Scientist: The target is an IPExxxVDY family protein from a Bacteroidales bacterium: MAASKKQILKDEPTEFKLLAIASSLSISQMAWNINRACTFSLSHNTELEDILGFPSFTDRQTYAGRVITLIGNKVTGKVLHAKLSNIDFLMEISGNTDEQFIADTLKQLKTINGIQVITQVQPSFLKLKEPYCVE

The starting design is a 93-residue minibinder: GPSLLERIRDALRRFFERHVRNPRRRERRFERAVRNLEKFRPIAESPEEDEKFTFNFNLRADGGRPKALTVTETDEEDGVETEEFEVGTSDDD

Structure prediction before any mutation:
Amino acid sequence: MAASKKQILKDEPTEFKLLAIASSLSISQMAWNINRACTFSLSHNTELEDILGFPSFTDRQTYAGRVITLIGNKVTGKVLHAKLSNIDFLMEISGNTDEQFIADTLKQLKTINGIQVITQVQPSFLKLKEPYCVE
Amino acid sequence: GPSLLERIRDALRRFFERHVRNPRRRERRFERAVRNLEKFRPIAESPEEDEKFTFNFNLRADGGRPKALTVTETDEEDGVETEEFEVGTSDDD
């Protein structure tokens, strides 16, 4: 009984959320604005940046069991996700997250003048099975 | 019927016709918004069947007033819904 329930739950994909952002801000300016608008604590994630080769900021502190990660999609000469080559940033929300949190976050992000356009993207569109940051 | 991006572009046009009186400024701001929208074409044209898209824009009305426009794809054929709200401002800052 327990093994069957755990196996069923284990077969579901790990859920995380992605937002795509068009903006001319630097990632430091974007992180500052997001922290102010959403009351997040994004800070530079040098470990992730070194692994990916793209600017990365993470908040592991504001919410228990939830991680917010902001990644620059473009640097000189390369793009992290070729399918989104014109998008400037991705925001990843992993851990304990749901569509209501995304809706609330989007409501806050809408107040940021430096974001021109923002929308949610399914991880499957980018063939991402795992978040960049967990826990 | 018109594509999602065409429907959103029409919503942007209506926004600027409502909120920007000067014709040249209106066209310039509309074109900028469309250029930013076009960055999302790969997402909007994705064959993912269970995606319903909501696009959120920060736009400038007359007087430089920042406004947000949310454009949501509806279940109605070829429909989008829009929501506008004032973005908090400190115009004196």

How do they meet?

Colleague: Binder strand 1, around T54 to N58, pairs through its backbone with target Q116 to T119. From binder helix 2, F40 and I43 cover a largely hydrophobic patch including target A20, L84, I87, V117 and F125. Binder strands 2 and 3 reach target K110, T111 and N113. All structures and outcomes here are predictions, and real binding may differ.

Scientist: What does T54H+N56Q do?

Colleague: It ranks far worse than the start. In strand 1, T54 hydrogen-bonds to target T119 through the backbone, while N56 bonds to target K110 and the I118 backbone. Larger side chains may disturb this pairing, but the mutant has no reliable placement to show it.

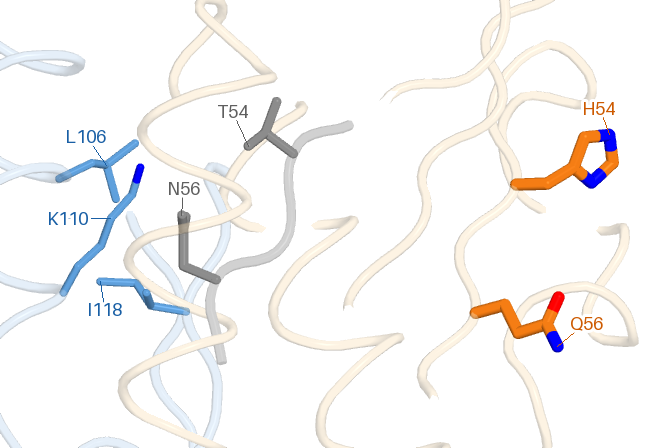
T54H+N56Q is overlaid on the earlier pose, with old side chains gray, new ones orange, and target L106, K110 and I118 blue. Each close-up shows one of several predicted models, with close polar atoms joined by dashes; the description keeps to bonds found in a majority of the models.

Scientist: And F55L?

Colleague: Predicted binding is greatly reduced. The strand 1 ring rests against target T119, and with leucine the complex becomes uncertain. Perhaps the shorter, forked side chain fills that space poorly.

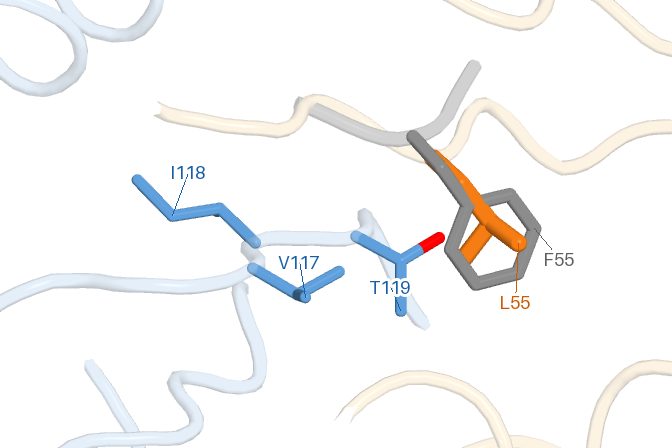
F55L is shown beside target V117, I118 and T119.

Scientist: How about N36L+N56L?

Colleague: That ranks much lower. N36 in helix 2 touches target Q116, and N56 lies against target K110 and I118. Leucine side chains cannot hydrogen-bond, but with two changes and no dependable pose, the cause stays open.

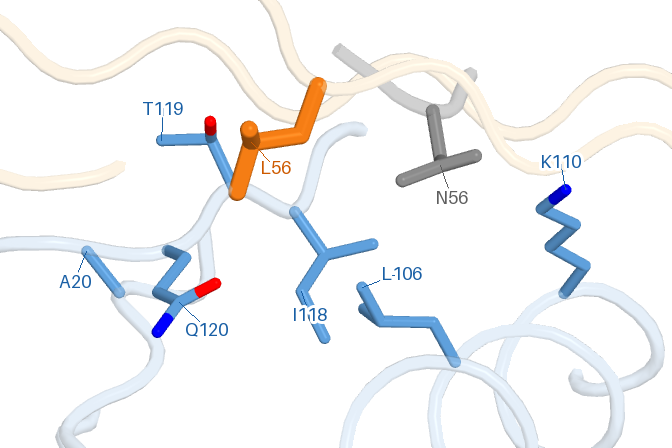
N56L is overlaid on the earlier pose near target L106, K110 and I118.

Scientist: What happens with T70E?

Colleague: It ranks far worse. T70 in strand 2 hydrogen-bonds to target K110. Glutamate could in principle pair with that lysine, yet no convincing complex emerges. It may fit the site less well than compact, strand-favoring threonine.

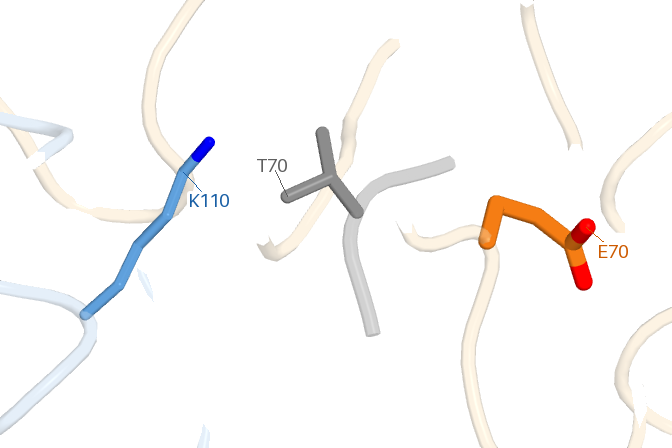
T70E is overlaid on the earlier pose beside target K110.

Scientist: And P66L+V87S?

Colleague: Predicted binding is sharply reduced. P66 in strand 2 meets target N113, and V87 in strand 3 meets target T111. Serine offers less nonpolar surface, which might matter, but the new contacts are uncertain and neither mutation is isolated.

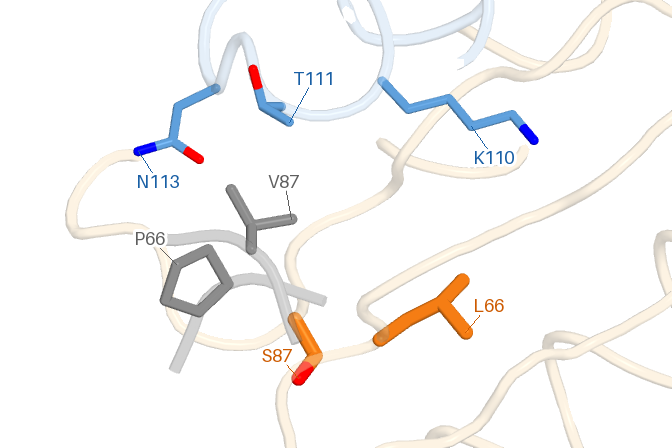
P66L+V87S is overlaid on the earlier pose near target K110, T111 and N113.

Scientist: What about T54N+F57L?

Colleague: This mutant ranks much lower. Both positions lie in strand 1, with T54 bonding to target T119 and F57 covering target V117. The mutant cannot be placed reliably; weaker strand preference or the missing ring could be responsible.

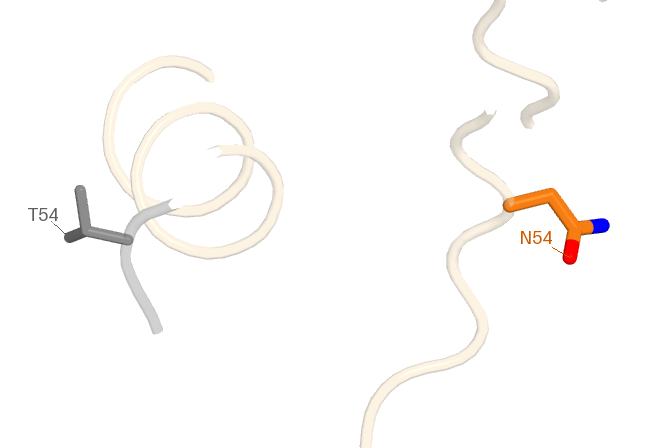
T54N is overlaid on the earlier pose, with no target residue close enough to draw.

Scientist: How does K39Y fare?

Colleague: It ranks far worse, so the start remains the current lead. K39 in helix 2 lies against target N86 and forms a salt bridge with target D88. Tyrosine leaves the docking unresolved, and a bulky neutral ring probably suits this polar edge poorly.

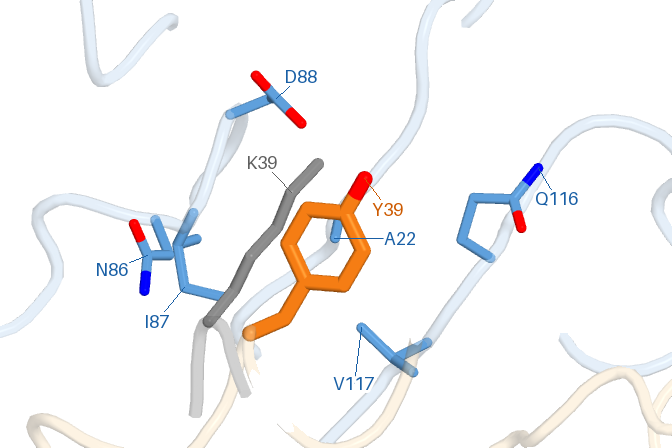
K39Y is shown with target N86, I87 and D88.

Scientist: And N56I?

Colleague: It ranks better and becomes the current lead. Isoleucine keeps the backbone bond to target I118 and the packing against K110 and I118, and also reaches target L106. Binder positions 56 and 70 both lose their hydrogen bonds to K110, but hydrophobic packing from a strand-favoring side chain apparently outweighs that. The earlier leucine came with N36L, so it gives no clean comparison.

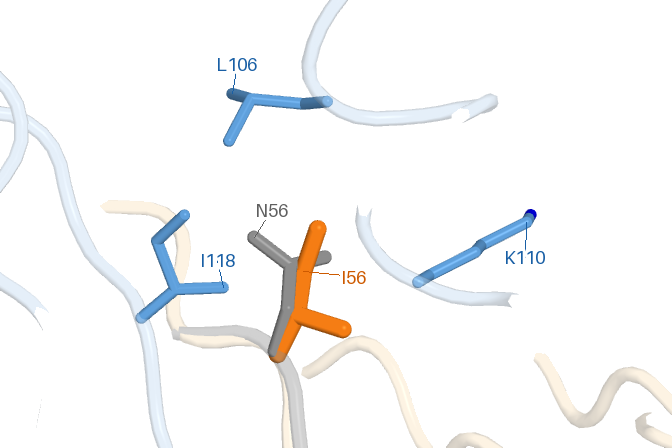
N56I is shown with target L106, K110 and I118.

Scientist: On that background, what does I43V do?

Colleague: Predicted binding is greatly reduced. I43 in helix 2 nestles among target L84, T119, V121 and F125. Valine is just one carbon smaller, yet yields no trustworthy pose, suggesting that this patch needs isoleucine's reach.

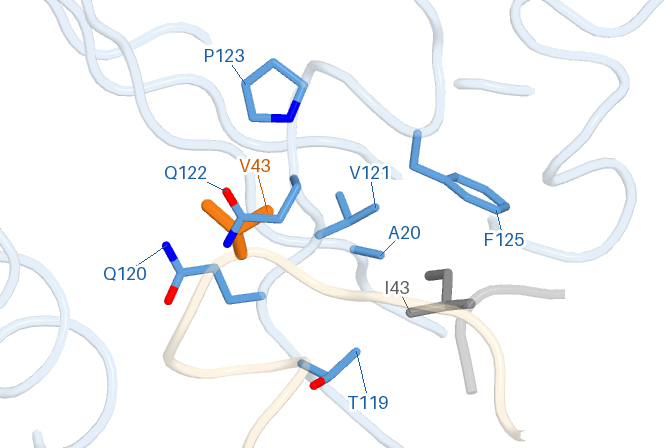
I43V is overlaid on the earlier pose near target T119, V121 and F125.

Scientist: What about F40W+F55I?

Colleague: The pair ranks far lower. F40 sits against target A20, I21, A22, I87, V117 and T119, with binder F55 also touching T119. Tryptophan might crowd the patch, or isoleucine might replace the ring badly. The modelled complex is too uncertain to say which.

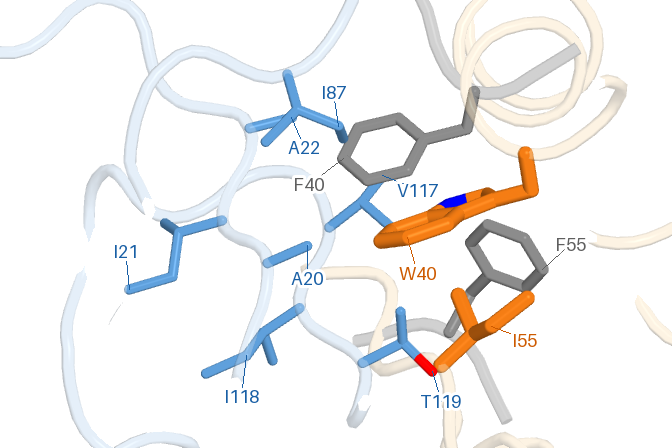
F40W+F55I is shown with target A20, A22, I87, V117 and T119.

Scientist: And N58L+F85D?

Colleague: Predicted binding is essentially unchanged, and neither is kept. In strand 1, L58 gives up a hydrogen bond to the target I112 backbone, touches I115 and stays paired with Q116. In strand 3, D85 trades packing against target K110 and T111 for a salt bridge to K110. These exchanges may offset each other.

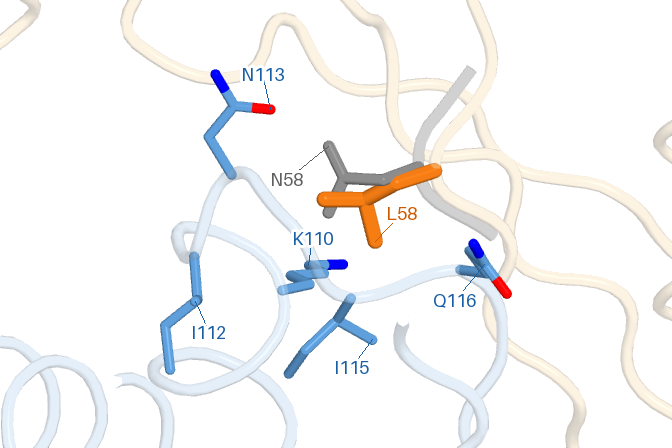
N58L is shown with target I112, I115 and Q116.

Scientist: How does F53L+P66R do?

Colleague: It ranks higher and becomes the current lead, retaining N56I. Loop residue 53 grazes target Q120 before and after, and R66 meets target N113 as proline does. Binder K39 regains its salt bridge to target D88, while binder N58 and F85 lose contact with target N113 and T111, respectively. These shifts don't clearly explain the gain, and neither mutation can be credited alone.

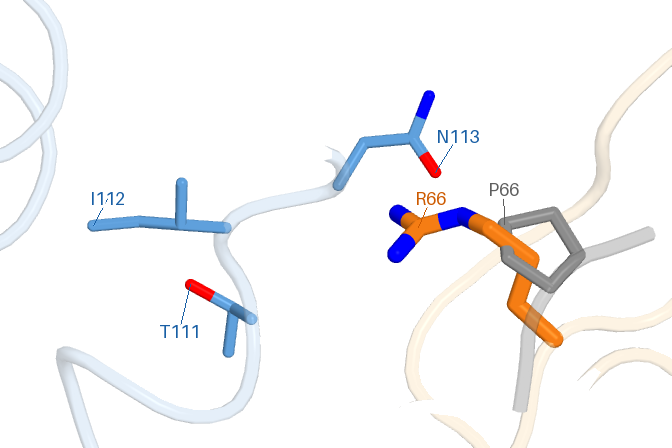
P66R is shown with target T111, I112 and N113.

Scientist: What does F55M do?

Colleague: It ranks about level with the current lead and is not kept. Methionine only skims target V117 to T119, where the ring rests on T119, and binder K39 loses its salt bridge. A long, flexible chain may adapt better than leucine, though the backgrounds differ.

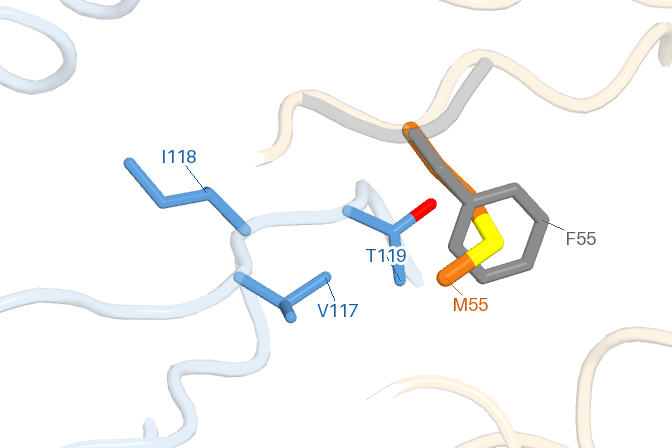
F55M is shown beside target V117, I118 and T119.

Scientist: And P42Q+E48Y?

Colleague: That ranks far worse. P42 in helix 2 and E48 in a loop hardly reach the target, whereas Q42 lies against target K83 and Y48 against target F125. The added contacts don't explain the drop, but they show that more contact need not help.

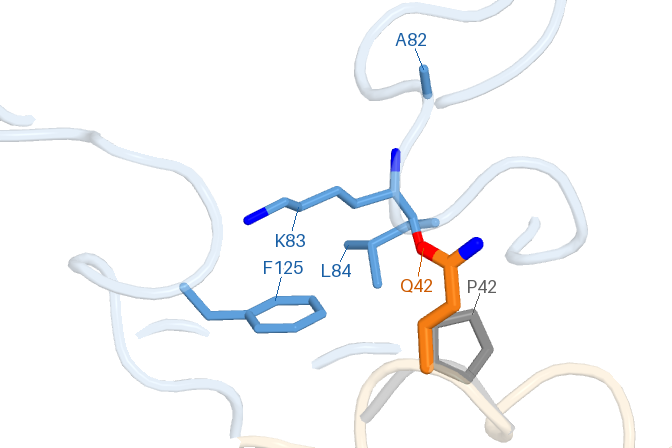
P42Q is shown with target K83, L84 and F125.

Scientist: What about K39E+E51N?

Colleague: Predicted binding is reduced. E39 still touches target N86, but puts a negative charge beside target D88 in place of the salt bridge. Loop residue 51 only brushes target Q122 either way. Repulsion is a plausible cause, although K39E is not isolated.

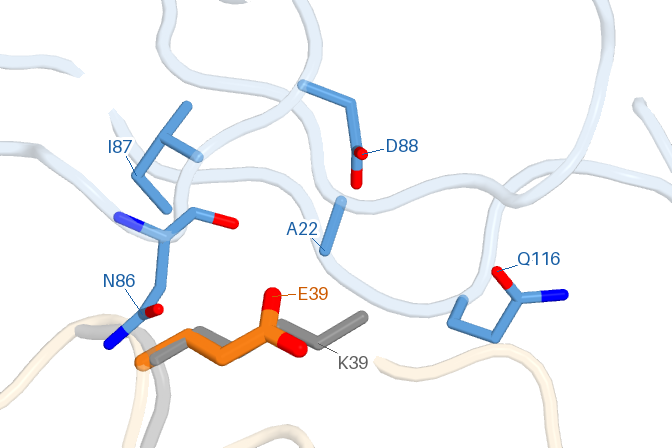
K39E is shown with target N86 and D88.

Scientist: How does K39N+I56M fare?

Colleague: It ranks much lower. Asparagine lacks the charge that pairs with target D88, and methionine lacks the branched shape that meets target L106. Either loss could matter, and no credible pose distinguishes them.

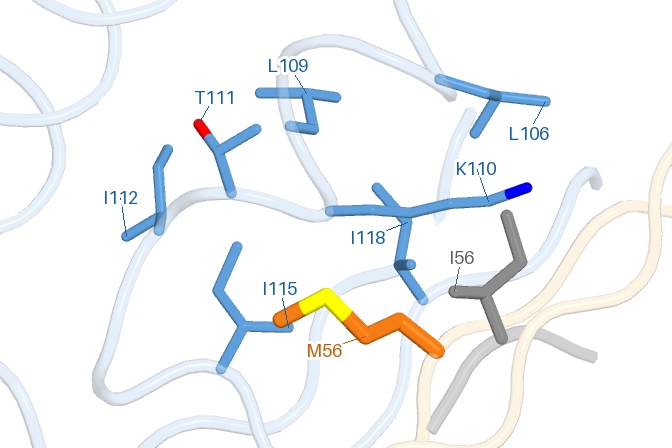
I56M is shown with target L106, K110 and I118.

Scientist: And F57M?

Colleague: Predicted binding is about unchanged, so the current lead stays. Methionine covers target V117 as phenylalanine does, suggesting that the ring is dispensable here. Elsewhere, binder F40 gains contact with target I21, and binder K39 loses its salt bridge.

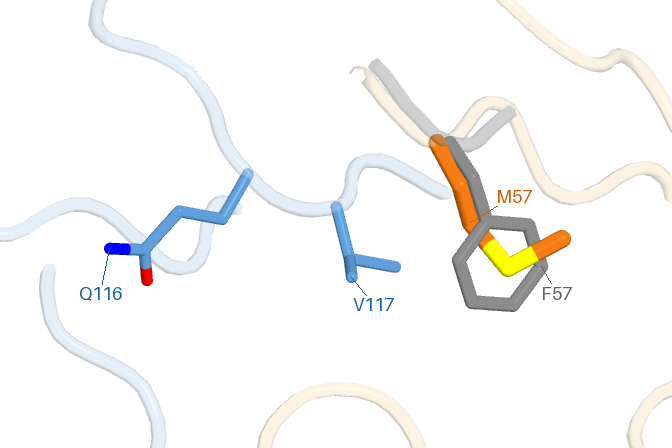
F57M is shown beside target Q116 and V117.

Scientist: What happens with F55T?

Colleague: The mutant ranks far worse. It removes the ring against target T119 and has no well-defined placement. Threonine favors strands, but is probably too small or too polar here.

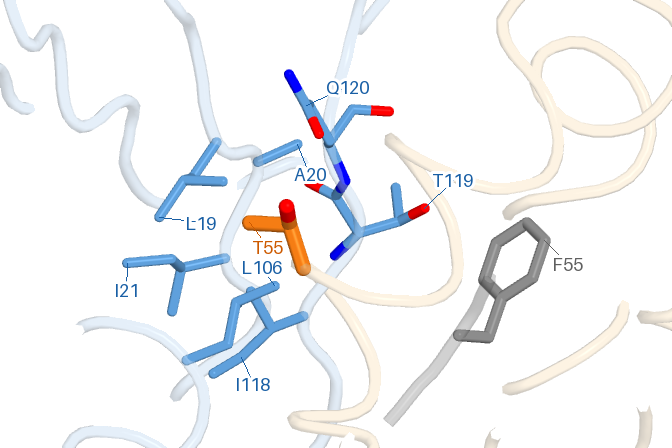
F55T is overlaid on the earlier pose near target A20, I118 and T119.

Scientist: And E51Q+L53M?

Colleague: It ranks about the same, and neither is carried forward. Q51 makes fuller contact with target Q122, residue 53 stays at the fringe near target Q120, and binder K39 loses its salt bridge. These two loop positions seem tolerant of modest changes.

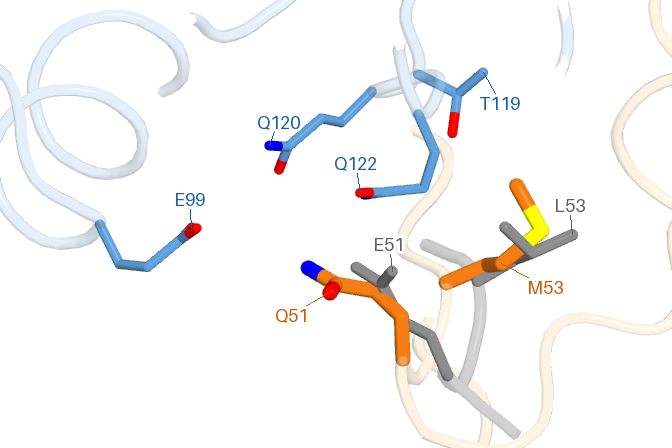
E51Q+L53M is shown with target T119, Q120 and Q122.

Scientist: Which design is best overall?

Colleague: The one carrying F53L+N56I+P66R, which ranks far better than the start and has a confidently predicted interface: GPSLLERIRDALRRFFERHVRNPRRRERRFERAVRNLEKFRPIAESPEEDEKLTFIFNLRADGGRRKALTVTETDEEDGVETEEFEVGTSDDD

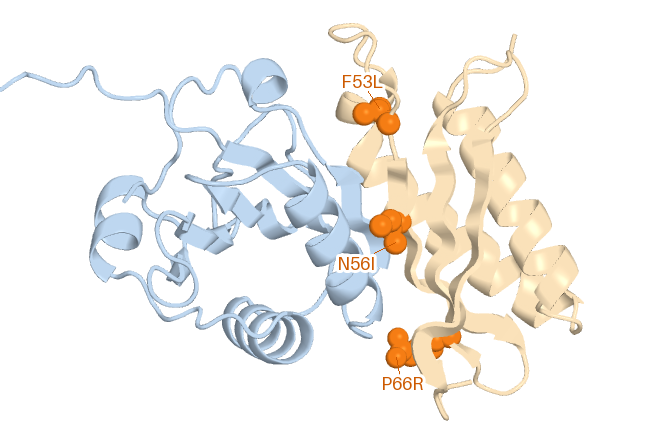
The whole final complex is shown with the target pale blue, the binder pale orange, and side chains that differ from the start as orange spheres.

Scientist: So what does this target want from a binder?

Colleague: The predictions favor a binder strand paired with target Q116 to T119, with isoleucine at 56 reaching target L106 and phenylalanine or methionine at 55 and 57. They favor keeping binder F40 and I43 on the hydrophobic patch and T70 in strand 2. Lysine is preferred at 39, beside target D88, although its salt bridge can vanish without a drop in rank. Binder L53 and R66 are favored as a pair.

They disfavor leucine or threonine at 55, valine at 43, tyrosine at 39 and glutamate at 70. On the weaker evidence of paired mutations, they also argue against replacing binder T54 or placing a negative charge next to target D88.